Side-chain replacements in a minibinder against a glucose PTS IIA component

The target was the glucose-specific PTS system IIA component from Lactobacillales.

Target sequence: MFSFLKKKKTVLHSPADGQLVPLTKVEDPVFSQGMMGPGIAVLPSSDDIYSPVEGTVTNVFPTKHAIGLKTKDDKDVLLHFGIDTVELKGEGFEVFVDVDDKVQTDTLLARMDRAYLKEHEKADTLMVLFPEEKEFPTVEEKTVKANDELFELD

Starting binder sequence: NKLEEQLEYIIDKMESLIDIIKDFAEHDHDEDEYERILEFIAAELGEIKFMFRAFVKRVLEEIEEQQ

In silico complex, binder last:
Amino acid sequence: MFSFLKKKKTVLHSPADGQLVPLTKVEDPVFSQGMMGPGIAVLPSSDDIYSPVEGTVTNVFPTKHAIGLKTKDDKDVLLHFGIDTVELKGEGFEVFVDVDDKVQTDTLLARMDRAYLKEHEKADTLMVLFPEEKEFPTVEEKTVKANDELFELD
Amino acid sequence: NKLEEQLEYIIDKMESLIDIIKDFAEHDHDEDEYERILEFIAAELGEIKFMFRAFVKRVLEEIEEQQ
Repeated sequence: MFSFLKKKKTVLHSPADGQLVPLTKVEDPVFSQGMMGPGIAVLPSSDDIYSPVEGTVTNVFPTKHAIGLKTKDDKDVLLHFGIDTVELKGEGFEVFVDVDDKVQTDTLLARMDRAYLKEHEKADTLMVLFPEEKEFPTVEEKTVKANDELFELD
Repeated sequence: NKLEEQLEYIIDKMESLIDIIKDFAEHDHDEDEYERILEFIAAELGEIKFMFRAFVKRVLEEIEEQQ
């Protein structure tokens, strides 16, 4: 079997325009205390959400507030739209991909209606989470654009 | 400790979801309401699954660090 062939390493890109912040700055202990693993947060300035990694869609949550991905080197990724947004039960989200779709870092995955979230008092923070990673680069706050390359993961 | 806090949070989420299911079962609902609540439950279980995978990874790391 060819499982020992070099797999393409994961390069993390920003899923949206906005402000990159470390997860520890997110005002929800599920994310800030690493309960879903390490990762990044982006405080978005636009509604379009792109894939943060090259890989395959493994899950589209029925409430459309999160998407699961698998990278080429078999990392599990959860892209989570907002905080407590499962409670919106699909309202405010439009998802353009299905399970088993292959994606690139310039693939539009979803749109999050930030005005709708604000109207319903939900934070629109985007989180990119790696539940099975143990080490993660230090995240420094900065302005980012969708598809900006952030760092490579081992 | 932190691992115990993570586990208790996962358990609390499961218990809250059970309570939601029980409360929903005590009332009449139309078909659209049933569909929406089932989707909500499935999504909550999906999030619990991700938290549990992260928790297990931390437990395994703790065991390795003690060796």

All structures and binding outcomes here were predicted by computation, and none was measured in an assay.

1. The first round combined p.Glu39Phe and p.Phe50Ser in the binder's second helix. Glu39 had rested against target Pro62, and Phe50 against target Phe61, Leu78 and Pro131. In this variant, the predicted interaction with the target was greatly weakened. No reliable bound arrangement emerged, and the starting sequence remained the working design. Removing an aromatic ring from a hydrophobic patch was a plausible cause, though neither replacement was tested alone.

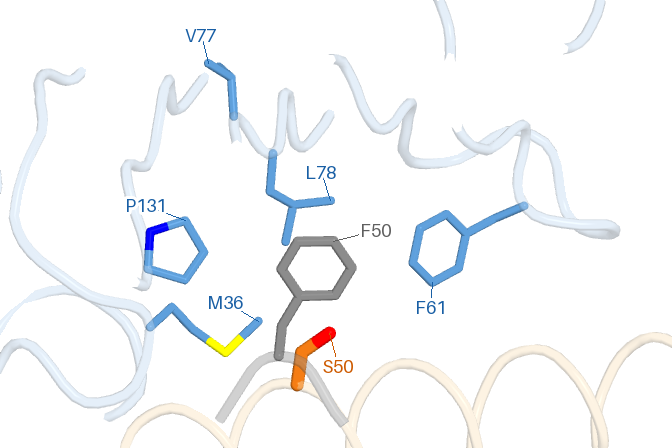
Binder p.Phe50Ser, with the old side chain in gray, the new one in orange, and target residues including Phe61, Leu78 and Pro131 in blue. The close-ups each come from a single predicted structure, whose polar contacts are dashed; the text goes by what most predictions agree on, which may be fewer bonds.

2. Next came p.Glu39Leu and p.Lys57Arg, at second-helix positions that touched target Pro62 and Glu132, respectively. The predicted consequence was roughly preserved binding. Both contacts persisted, although Arg57 lay near the like charge of target Lys134. Neither side chain appeared to add anything useful, and the pair was not kept.

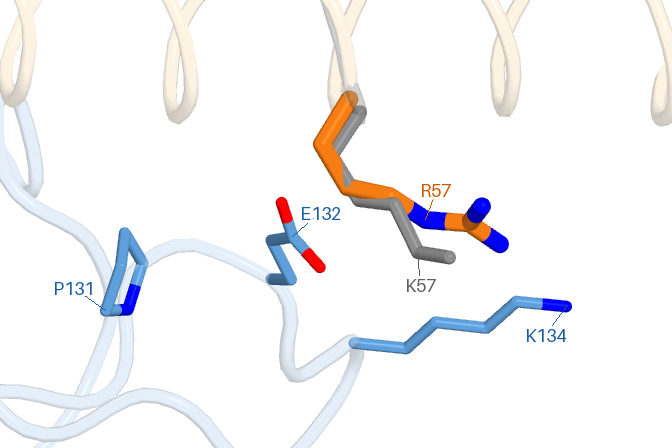
Binder p.Lys57Arg beside target Pro131, Glu132 and Lys134.

3. The replacements p.Glu44Asp and p.Phe50His altered the binder's contact with target Val86 and its ring against target Phe61, Leu78 and Pro131. Carrying both, the binder was expected to attach far less firmly than the working design. It could not be placed with confidence and was dropped. Histidine, smaller and more polar than phenylalanine, may have suited the patch poorly, but shortening residue 44 could also have mattered.

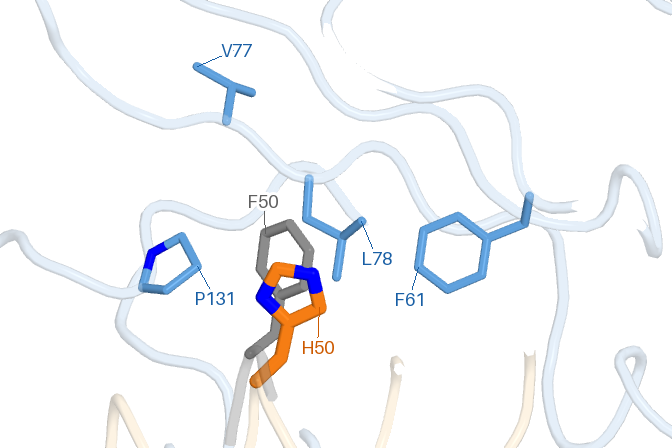
Binder p.Phe50His with target Phe61, Val77, Leu78 and Pro131.

4. This round paired p.Tyr9Arg with p.Glu44Tyr. Tyr9, on the binder's first helix, had leaned on target Val30 and Met35, and Glu44 on target Val86. In the double variant, the modelled interaction was much weaker, and the pair was discarded. With no dependable complex to inspect, a charge beside nonpolar residues and crowding near Val86 both remained possible explanations.

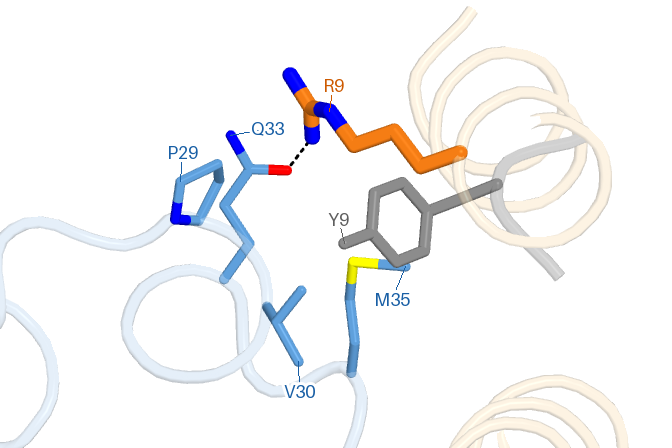
Binder p.Tyr9Arg near target Pro29, Val30, Gln33 and Met35.

5. The binder then received p.Tyr9Ser and p.Arg53Gln. Tyr9 had touched target Val30 and Met35, while Arg53, on the second helix, had formed salt bridges with target Asp76 and Glu132. The computed consequence was essentially unchanged binding, so the working design stood. Ser9 retained only Met35, whereas Gln53 hydrogen-bonded to both acids and met target Pro131. Neutral hydrogen bonds could apparently stand in for the salt bridges, unless opposing effects had cancelled.

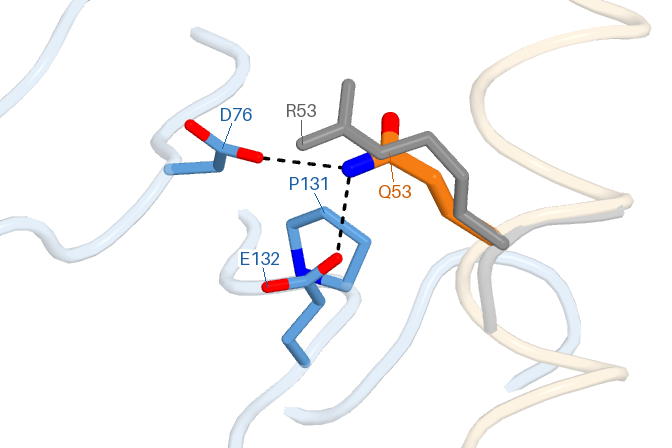
Binder p.Arg53Gln with target Asp76, Pro131 and Glu132.

6. Toward the end of the second helix, p.Lys57Glu and p.Glu61Leu changed residues lying against target Glu132 and Lys134, respectively. With these replacements, the binder was predicted to attach about as firmly as before. Both contacts survived. Binder Gln6 gained contact with target Met35, and binder Arg53 packed against target Pro131 and Glu132, but binder Glu44 left target Val86. These shifts may have balanced out, and the pair was not adopted.

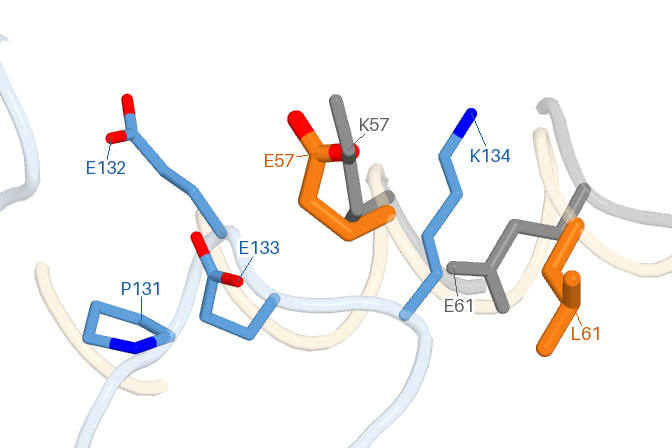
Binder p.Lys57Glu and p.Glu61Leu along target Pro131 to Lys134.

7. A single replacement, p.Lys57Asp, revisited the lysine that touched target Glu132. In this variant, the predicted interaction was weakened. It yielded no trustworthy placement and was set aside. Charge alone seemed an incomplete explanation, since glutamate had been tolerated alongside p.Glu61Leu. The shorter aspartate may have had less freedom to turn its charge away from Glu132.

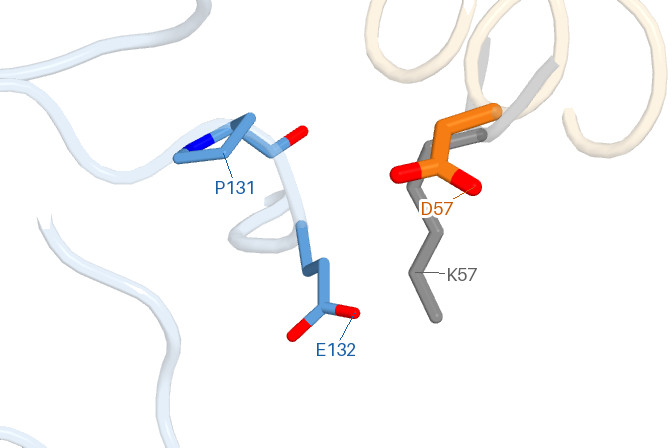
Binder p.Lys57Asp beside target Pro131 and Glu132.

8. The next pair was p.Phe50Gly and p.Arg58His. Phe50 had covered target Phe61, Leu78 and Pro131, and Arg58 had hydrogen-bonded to the backbone of target Glu133. The predicted consequence was severely weakened binding, with no credible bound structure, and neither was kept. Glycine removed the ring and tends to destabilize helices, while histidine may have been too short to reach that backbone.

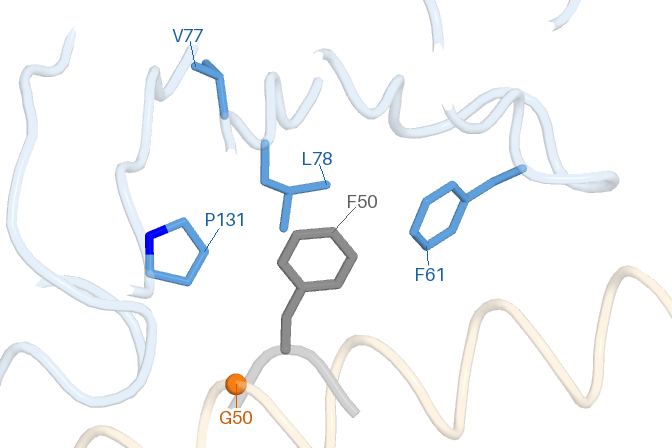
Binder p.Phe50Gly with target Phe61, Val77, Leu78 and Pro131.

9. Here p.Glu47Lys accompanied p.Lys57Arg. Glu47, midway along the second helix, had touched target Met36 and hydrogen-bonded to target His65 and His80, while Lys57 had met target Glu132. Carrying both, the binder was expected to attach less firmly. Its position was uncertain, and it was rejected. Because Arg57 had been tolerated in round 2, suspicion fell on Lys47, whose charged amine could not accept hydrogen bonds from the histidines.

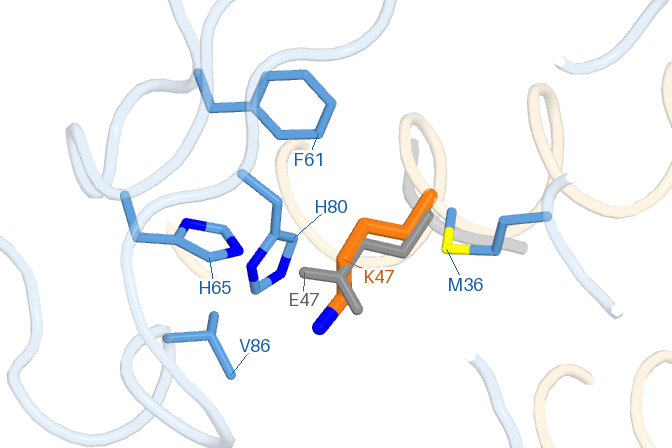
Binder p.Glu47Lys among target Met36, Phe61, His65, His80 and Val86.

10. The replacements p.Glu44Phe and p.Glu61Gln exchanged binder glutamates that contacted target Val86 and Lys134, respectively. In this variant, the computed interaction was sharply weakened, leaving the working design unchanged. No contacts could be assigned confidently. Aspartate, tyrosine and phenylalanine at position 44 had now all accompanied large losses, suggesting a preference for glutamate, although each had come with another replacement.

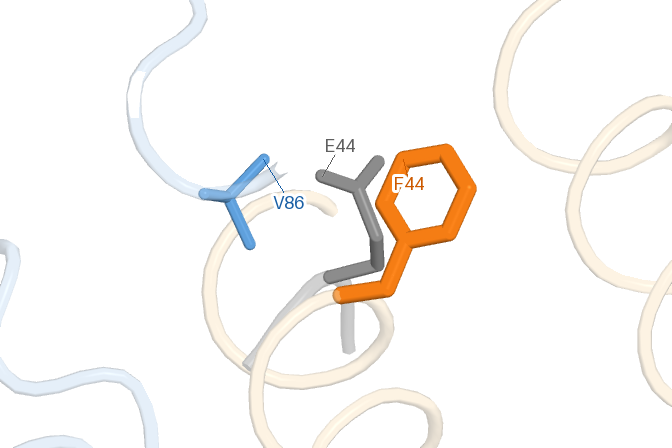
Binder p.Glu44Phe next to target Val86.

11. This round joined p.Arg53Lys with p.Leu60Glu. Arg53 had paired with target Asp76 and Glu132, whereas Leu60, farther along the same helix, had no consistent target contact. The predicted consequence was strengthened binding, and both entered the working design. Lys53 kept only the salt bridge to Asp76, and Glu60 found no steady partner, so the contacts did not explain the gain.

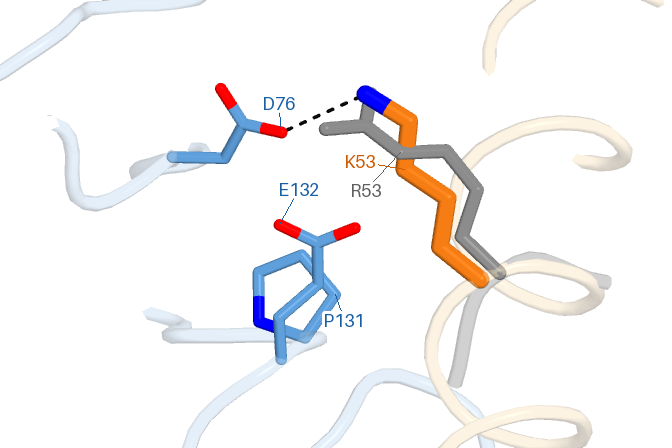
Binder p.Arg53Lys with target Asp76, Pro131 and Glu132.

12. The replacement p.Phe50Trp was made alone, at a ring that touched target Leu78 and Pro131 in the updated working design. Carrying tryptophan, the binder was predicted to attach more firmly, and the change was retained. Trp50 held those contacts and also reached target Phe61, Gly68, Asp76 and Val77. Its larger ring system probably covered this surface of strands and loops more completely.

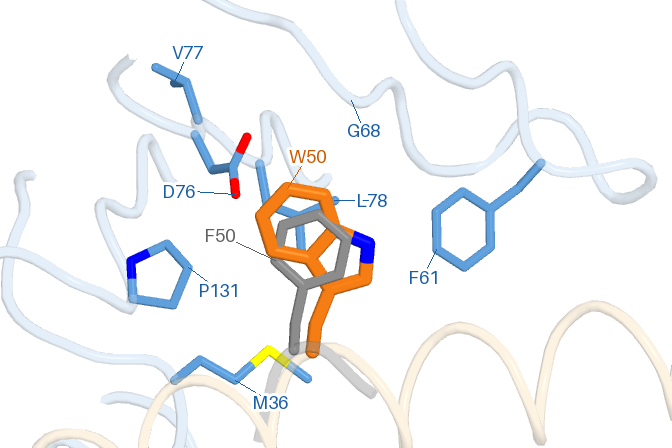
Binder p.Phe50Trp with target residues including Phe61, Gly68, Asp76, Val77, Leu78 and Pro131.

13. Next, p.Ala43Val enlarged a second-helix residue that sat against target Pro62 and Thr63. In this variant, the modelled interaction was greatly weakened, so alanine stayed. Val43 added contacts with target Phe61 and Val86, but binder Phe40 lost target Val86 and Lys89, and binder Glu44 also lost Val86. The branched side chain seemed to act as a wedge, gaining contacts at its neighbours' expense.

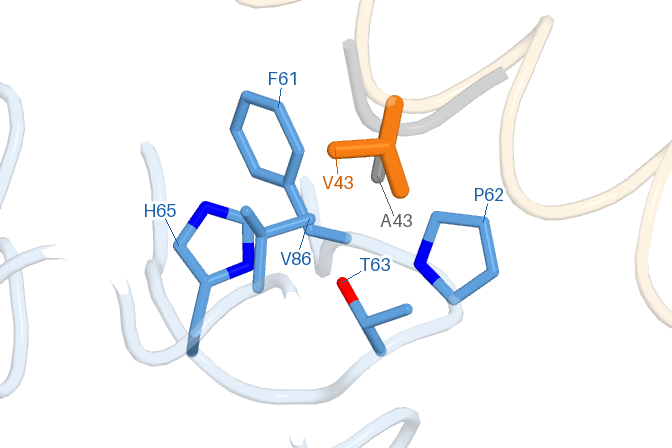
Binder p.Ala43Val among target Phe61, Pro62, Thr63, His65 and Val86.

14. The binder then took p.Tyr9Val and p.Ala54Met. Tyr9 had contacted target Val30 and Met35, and Ala54, on the second helix, had nestled against target Met36 and Pro131. The expected consequence was much weaker binding, without a convincing complex, and the pair was abandoned. Since serine had been tolerated at position 9 in round 5, crowding by Met54 seemed the likelier cause, though it was not isolated.

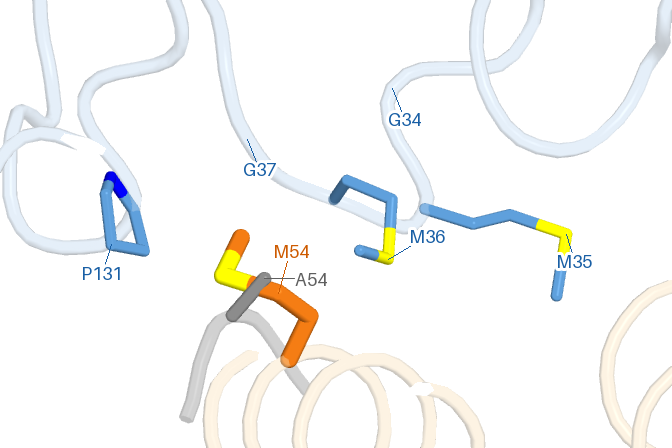
Binder p.Ala54Met near target Gly34, Met35, Met36, Gly37 and Pro131.

15. This round combined p.Gly46Leu and p.Lys57Thr on the second helix. Gly46 had only grazed target Phe61, and Lys57 had rested on target Glu132. With both, the binder was predicted to hold more firmly, and it became the working design. Leu46 packed against target Asn59 and Phe61. Thr57 hydrogen-bonded to the backbone of target Pro131 and touched Glu132 and Lys134, while binder Lys53 gained a salt bridge to Glu132. Added packing, a steadier helix and the polar contacts could each have contributed.

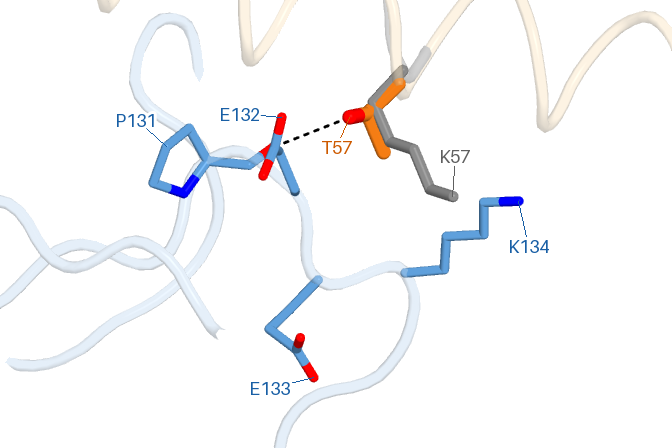
Binder p.Lys57Thr along target Pro131 to Lys134.

16. The replacements p.Tyr9Asp and p.Glu47Pro followed. Tyr9 had lain against target Val30 and Met35, while Glu47 now touched target Phe61 and still hydrogen-bonded to His65 and His80. In this variant, the predicted interaction was far weaker. No bound position was well supported, and neither change was kept. Proline probably disturbed the helix besides removing the hydrogen bonds, and aspartate may have suited its nonpolar neighbours poorly.

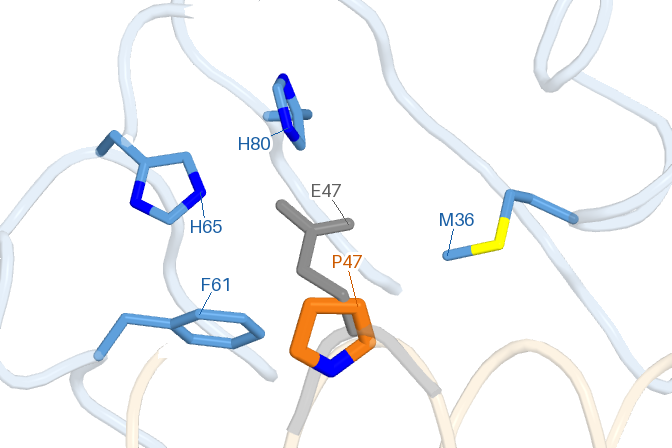
Binder p.Glu47Pro with target Met36, Phe61, His65 and His80.

17. The adjacent replacements p.Glu39Asp and p.Phe40Tyr altered the binder glutamate on target Pro62 and the ring on target Val86 and Lys89. The computed consequence was approximately preserved binding, and the working design stayed as it was. Both new residues kept the same partners, suggesting that a shorter acid and an added hydroxyl changed little here.

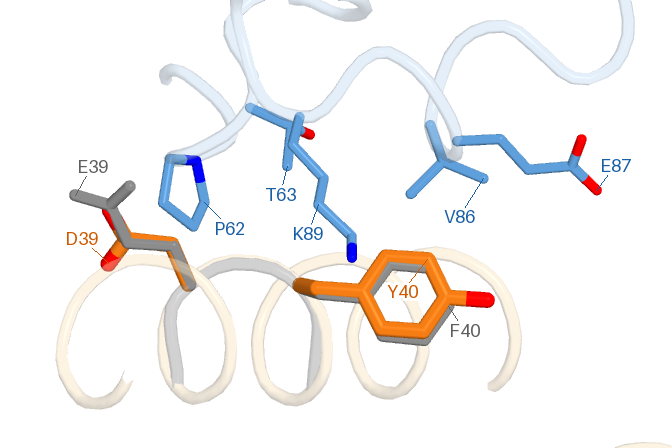
Binder p.Glu39Asp and p.Phe40Tyr with target Pro62, Thr63, Val86, Glu87 and Lys89.

The best design overall came from round 15 and carried p.Gly46Leu, p.Phe50Trp, p.Arg53Lys, p.Lys57Thr and p.Leu60Glu. Its predicted binding was far better than that of the starting design, and its interface was modelled with confidence.

Final binder sequence: NKLEEQLEYIIDKMESLIDIIKDFAEHDHDEDEYERILEFIAAELLEIKWMFKAFVTRVEEEIEEQQ

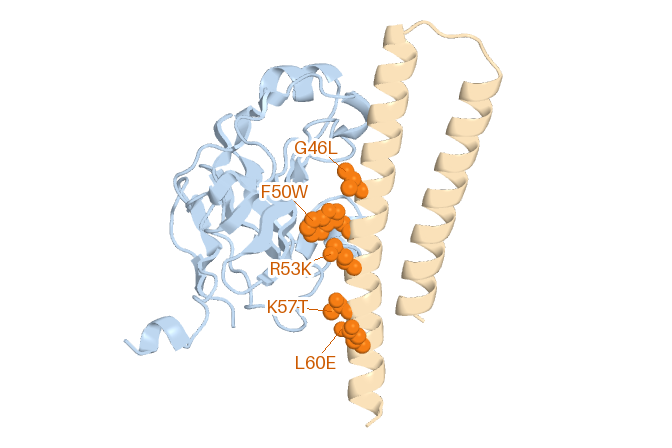
The whole final complex, with the target in pale blue, the binder in pale orange, and side chains that differ from the start as orange spheres.

The predictions favored a binder whose second helix presented a hydrophobic centre. Tryptophan at position 50, over target Phe61, Leu78 and Pro131, was the only gain traced to a single replacement. Binder Leu46 extended that surface, with Met51 against target Val30 and Met36 and an aromatic residue at 40 against target Val86 and Lys89. Small alanines were favored at binder position 43 and, less certainly, 54.

Among polar residues, the predictions favored binder Glu47 facing target His65 and His80, probably Glu44 beside target Val86, Lys53 between target Asp76 and Glu132, and Thr57 and Arg58 bonding to the target's loop backbone. In the final model, binder Glu60 and Glu64 also formed salt bridges with target Lys134, as did binder Arg36 with target Glu91. Binder positions 9 and 39 allowed some variation.

The clearest choices to avoid in the binder were valine at 43 and aspartate at 57. On the weaker evidence of paired replacements, the predictions also disfavored small or polar residues at 50, lysine or proline at 47, methionine at 54, and aspartate or aromatic residues at 44.